The surface in question is a patch of helices and adjoining loops on a putative phage-related integrase from Bacillota, possibly a single domain of it. The binder is a nanobody, and both chains are numbered sequentially, without an antibody numbering scheme. All structures here are computed, and the binding outcomes are judged from those models rather than measured.

Target: MQIKNSTKLLLKYDVYARLLKDYLSLDEFNNLSPLTISSRRLTIVSFMNYLGDNGVASIYNCNQKNVTNYLISICNLASSTISGRTFILRHFFNYLYNASYIMYSGNEFYHFIHLMKLDG

Starting nanobody: EVQLVESGGGLVRAGGSLRLSCAASLRLDDPNVKLAGWFRQDPGKEREFVAAIDLSNGVTSYPDSVKGRFTISKDNARNAVYLQMNNLKPEDTAVYYCAVIYRDPVTGSATRYWGQGTQVTVSS

Predicted structure:
Amino acid sequence: MQIKNSTKLLLKYDVYARLLKDYLSLDEFNNLSPLTISSRRLTIVSFMNYLGDNGVASIYNCNQKNVTNYLISICNLASSTISGRTFILRHFFNYLYNASYIMYSGNEFYHFIHLMKLDG
Amino acid sequence: EVQLVESGGGLVRAGGSLRLSCAASLRLDDPNVKLAGWFRQDPGKEREFVAAIDLSNGVTSYPDSVKGRFTISKDNARNAVYLQMNNLKPEDTAVYYCAVIYRDPVTGSATRYWGQGTQVTVSS
């Protein structure tokens, strides 16, 4: 079933387009529902737009502070939404490490995000 | 084949300084060479991230354990990456490894290259 309307959040910064495509094309996504994939896309695009809006012009410059500040920027959303986005971002940062976009493991980001008590 | 060669390690007293060098066989000013970094490893422990630099714009990052004491830099003329280590502590004793990330612009595939390591020993 195709998505009927244009509720997709648009990616504002072309620099992230290939990375977004590569992440959403991971083999593990073949076992996920369209709703789960759509939710992950929404989160990643929201984060990528946040990075661009805040002068982070390359994923290679992304750090823990960027993630913390993003989560603060959405702190008015429902607790379940924040928890879901935190989980997705943890998964994304593990991907970034494994795909050699960042030098340190997603476990370091996970510990930091977990200490903020936003990912459960 | 890409080679990274570390040098500048040695024995130093606590409070001292060392500068590590990483000479690269690939051009560090190539826009496809994205990051350079330093890691360290004690025997029997997992490798620890120490420093990274985005080779396109010079943005650096460090863990709290070394922030303010260590500085990563690049020298395009010498095609090298450096780690300046100040106020060294016995806890900084480790083998230090240089790493570089290259990303193929056609396939999007990345390769993480490692050097052989150089020993740093800090005596109390």

The starting design, which cannot be placed reliably on the target, is the first running best.

## Mutant 1: R112H

How would binding shift if the binder took on R112H? It would likely weaken. This CDR3 edit replaces a long, positive side chain with a shorter, mostly neutral ring. Neither version docks reliably, so contacts cannot explain the drop. Arg112 stays.

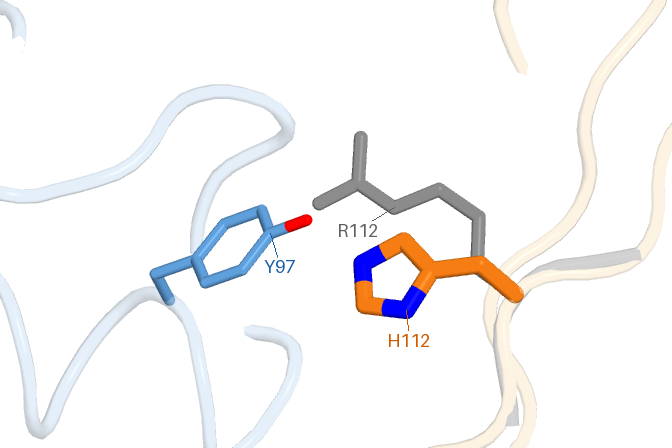
R112H near target Tyr97, with the old side chain gray, the new one orange and target residues blue. Here and below, any dashes link polar atoms that lie close in one sampled model; the text goes by what most predictions agree on, which may be fewer bonds.

## Mutant 2: N57P

Which direction does predicted affinity move with N57P? Upward. A credible binding pose emerges, with Pro57 of CDR2 just grazing target Asn61. So light a contact suggests that proline helps by stiffening the loop. This mutant becomes the running best.

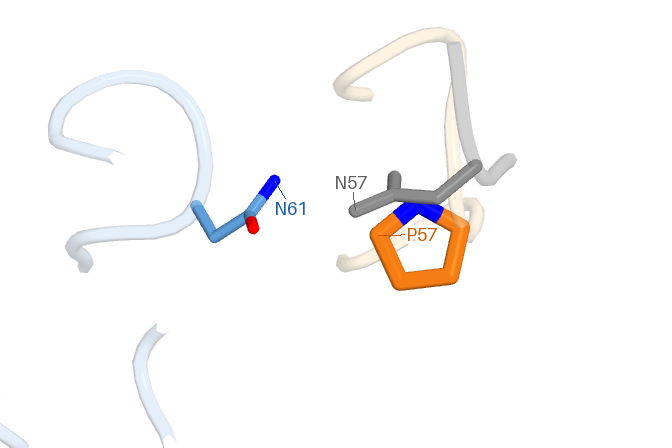
N57P beside target Asn61.

## Mutant 3: A36D

Is the A36D variant predicted to bind more strongly? No, it appears to bind far more weakly. Ala36 in CDR1 brushes target Met103, and with aspartate the pose becomes uncertain. A charge is probably unwelcome beside that nonpolar side chain. The edit is dropped.

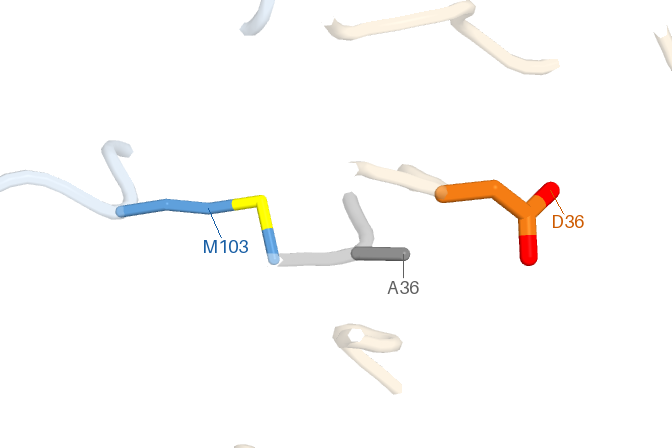
A36D beside target Met103.

## Mutant 4: I101F

Is I101F expected to enhance or reduce affinity? To reduce it sharply. Ile101 in CDR3 rests against target Ser100 and Met103, whereas the mutant has no dependable placement. Both side chains are hydrophobic, so the ring's size or shape is the likely problem. Ile101 stays.

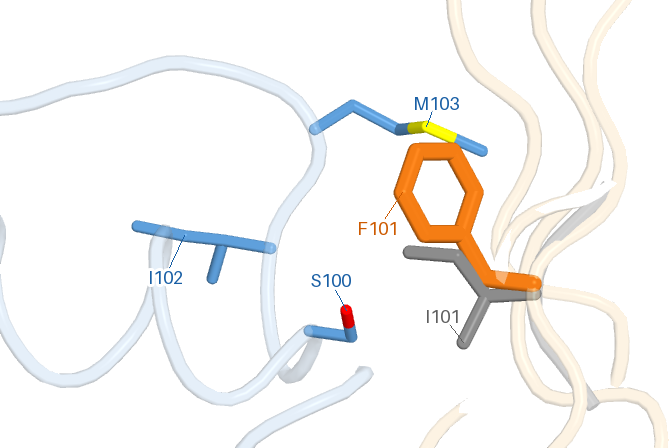
I101F with target Ser100, Ile102 and Met103.

## Mutant 5: D54M

What would D54M do to binding? It would likely weaken it. Asp54 in CDR2 lies against target Asn61 and hydrogen-bonds to it. Methionine is a poor substitute for that polar group, which may be why the pose becomes unreliable. The edit is discarded.

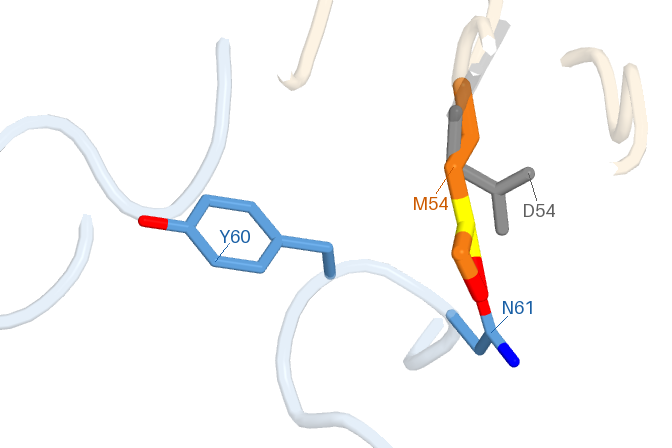
D54M with target Tyr60 and Asn61.

## Mutant 6: L35R

Which way does predicted affinity move with L35R? Steeply downward. Leu35 in CDR1 nestles against target Tyr60, Ile102 and Met103, and arginine leaves no convincing complex. Burying a charge among these largely nonpolar groups is presumably costly. Leu35 stays.

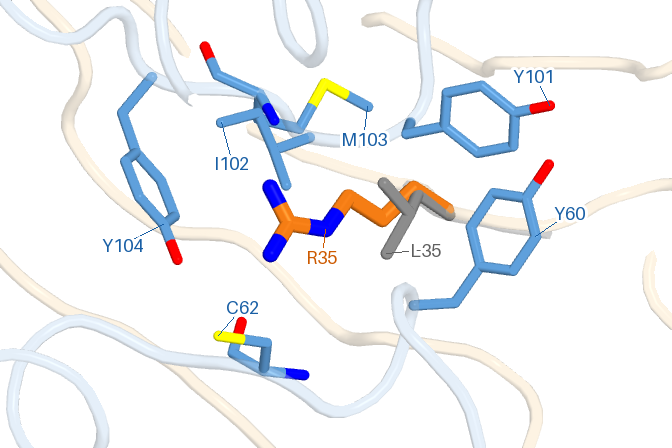
L35R with target residues including Tyr60, Ile102 and Met103.

## Mutant 7: K34R

Is K34R predicted to bind more strongly? No, it appears much weaker. Lys34 in CDR1 leans on target Tyr60. Arginine preserves the charge, yet the pose is no longer trustworthy, perhaps because its broad, flat tip fits differently. The running best is unchanged.

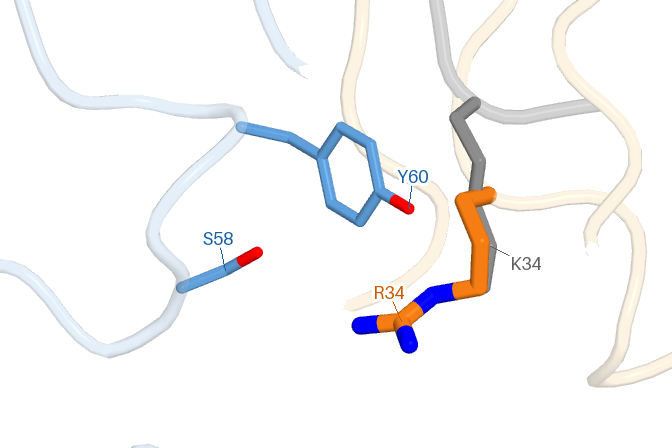
K34R with target Ser58 and Tyr60.

## Mutant 8: A110P

Should A110P enhance or reduce affinity? It is expected to enhance it greatly. Ala110 in CDR3 only skims target Ala99 and Ser100, while proline sits against Tyr60, Ser100 and Tyr101. Binder Ile101 also gains contact with target Tyr60 and Ile102.

There are costs: binder Leu35 leaves Tyr60, Asp54 keeps only its hydrogen bond to Asn61, and the Phe49 backbone loses one to target Glu108. Proline's ring plausibly outweighs these by fitting against the tyrosines and bracing CDR3. The running best is now N57P/A110P.

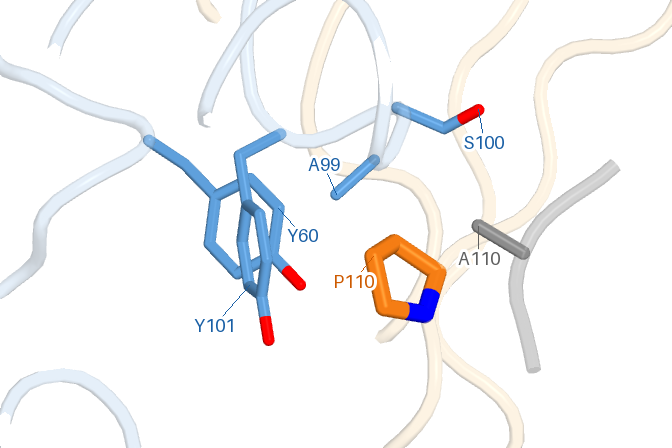
A110P with target Tyr60, Ala99, Ser100 and Tyr101.

## Mutant 9: S109Y

How would binding shift with S109Y? It would probably strengthen. Ser109 in CDR3 makes no lasting contact, but tyrosine lies along target Arg18 and hydrogen-bonds to Asp22. The backbone of binder Gly108 gains a hydrogen bond to Arg18 too. An aromatic face suits arginine, and a hydroxyl suits aspartate, which likely explains the gain. The edit joins the running best.

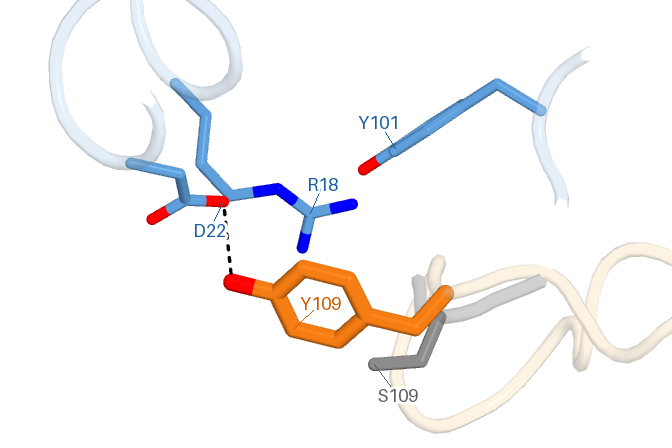
S109Y with target Arg18, Asp22 and Tyr101.

## Mutant 10: P110M

Where does predicted affinity go with P110M? Far down. Pro110 contacts target Tyr60, Ser100 and Tyr101, while the methionine version cannot be placed with confidence. Since alanine also trails proline here, the compact, rigid ring seems to matter more than nonpolar character alone. Pro110 stays.

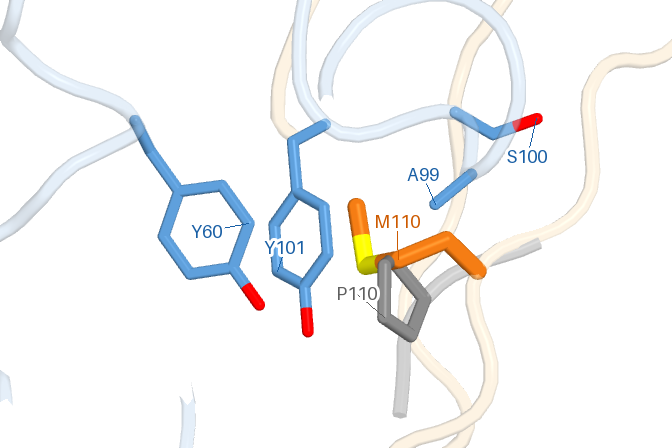
P110M with target Tyr60, Ala99, Ser100 and Tyr101.

## Mutant 11: R103E

Is R103E predicted to bind more strongly? No, it appears comparable. Arg103 in CDR3 lies against target Tyr60. Glutamate keeps that contact and adds a hydrogen bond to it, while the backbone of binder Arg112 gains one to target Ser100. Charge seems to matter little here, and extra bonds need not bring a net gain. The edit is not kept.

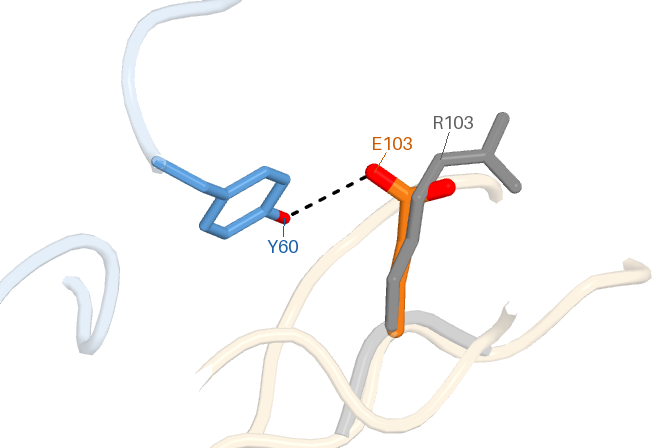
R103E beside target Tyr60.

## Mutant 12: K34N

Is K34N expected to enhance or reduce affinity? To reduce it substantially. Asparagine still touches target Tyr60, as lysine does, so the contacts leave the loss unexplained. With arginine also faring badly, this CDR1 position may need lysine's particular combination of shape and charge. Lys34 stays.

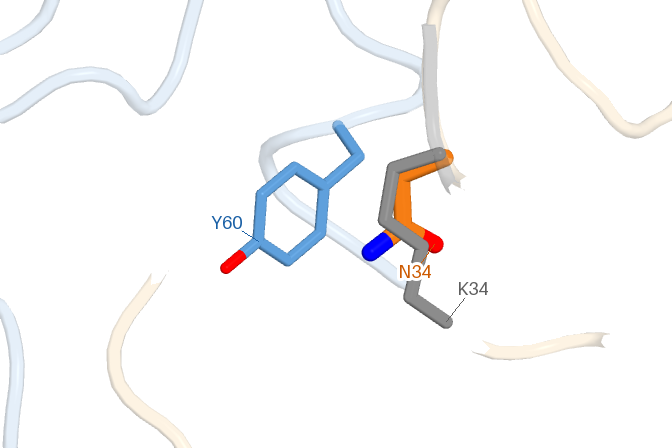
K34N beside target Tyr60.

## Mutant 13: V100L

How would V100L affect binding? It would probably change little. Valine and leucine at this CDR3 position both just reach target Met103, though binder Ile101 loses contact with target Tyr101 in the mutant. The added carbon apparently finds nothing useful to fill. Val100 stays.

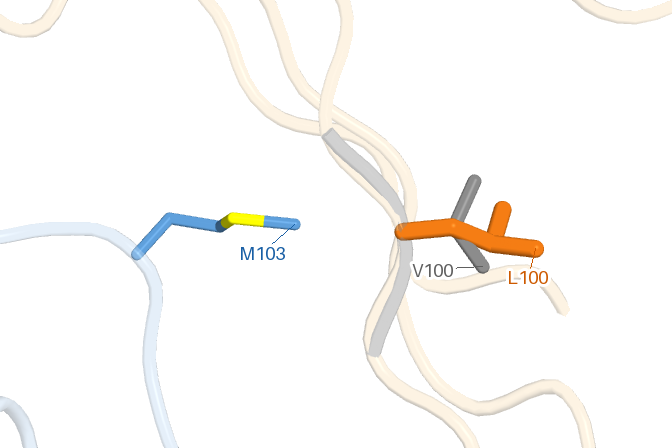
V100L beside target Met103.

## Mutant 14: D54F

Which direction does predicted affinity take with D54F? Sharply downward. The hydrogen bond from Asp54 to target Asn61 disappears, phenylalanine merely grazes Tyr60, and the binder shifts position. Binder Ser56 loses its backbone bond to Asn61, while Leu35 and Ile101 part from target Ile102 and Tyr101, respectively. Together with D54M, this suggests that the site prefers a small hydrogen-bonding group to nonpolar bulk. The edit is dropped.

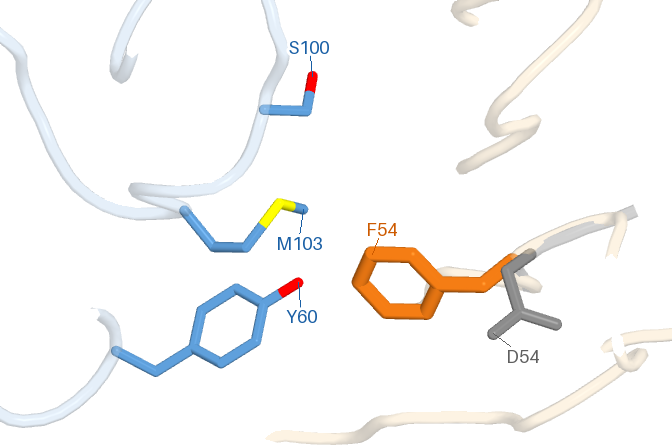
D54F with target Tyr60, Ser100 and Met103.

## Mutant 15: G37N

Is G37N predicted to bind more strongly? No, it appears far weaker. Gly37 in CDR1 lightly touches target Met103, and asparagine leaves the pose uncertain. There may be no room for a polar side chain here. Gly37 stays.

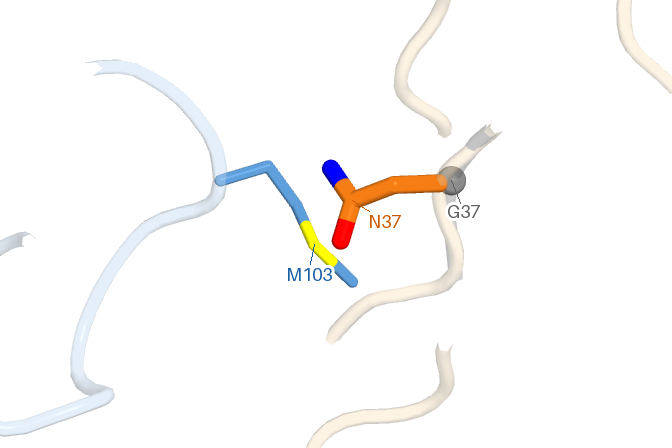
G37N beside target Met103.

## What the target wants

The overall best is N57P/S109Y/A110P, which has a confidently modelled interface and is predicted to bind far better than the start.

Final nanobody: EVQLVESGGGLVRAGGSLRLSCAASLRLDDPNVKLAGWFRQDPGKEREFVAAIDLSPGVTSYPDSVKGRFTISKDNARNAVYLQMNNLKPEDTAVYYCAVIYRDPVTGYPTRYWGQGTQVTVSS

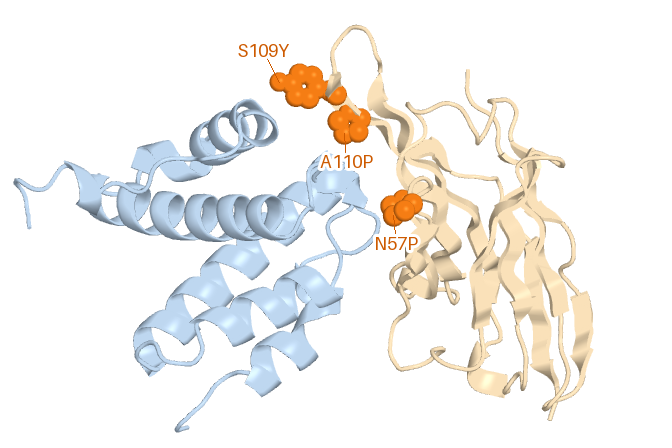
The final complex, with the target pale blue, the binder pale orange and side chains that differ from the start as orange spheres.

The predictions favor close, nonpolar cover for target Met103, supplied by binder Leu35, Ala52, Ala99, Ile101 and the framework's Phe39 and Phe49. Against target Tyr60 they favor Lys34, Ile101 and the rigid Pro110, with the latter two also meeting Ser100 and Tyr101.

Polar contacts complete the modelled interface. Binder Asp54 and the Ser56 backbone hydrogen-bond to target Asn61, with proline preferred at nearby binder position 57. Binder Tyr109 offers a ring to target Arg18 and a hydrogen bond to Asp22, while the Thr107 and Gly108 backbones also bond to Arg18. Binder Arg112 bonds to the target backbone at Tyr97 and Ile102.

Binder positions 100 and 103 tolerate the substitutions tried. Elsewhere, the predictions favor avoiding larger charged or polar groups at 35 to 37, nonpolar bulk at 54, phenylalanine at 101, methionine at 110 and even a seemingly conservative replacement for Lys34.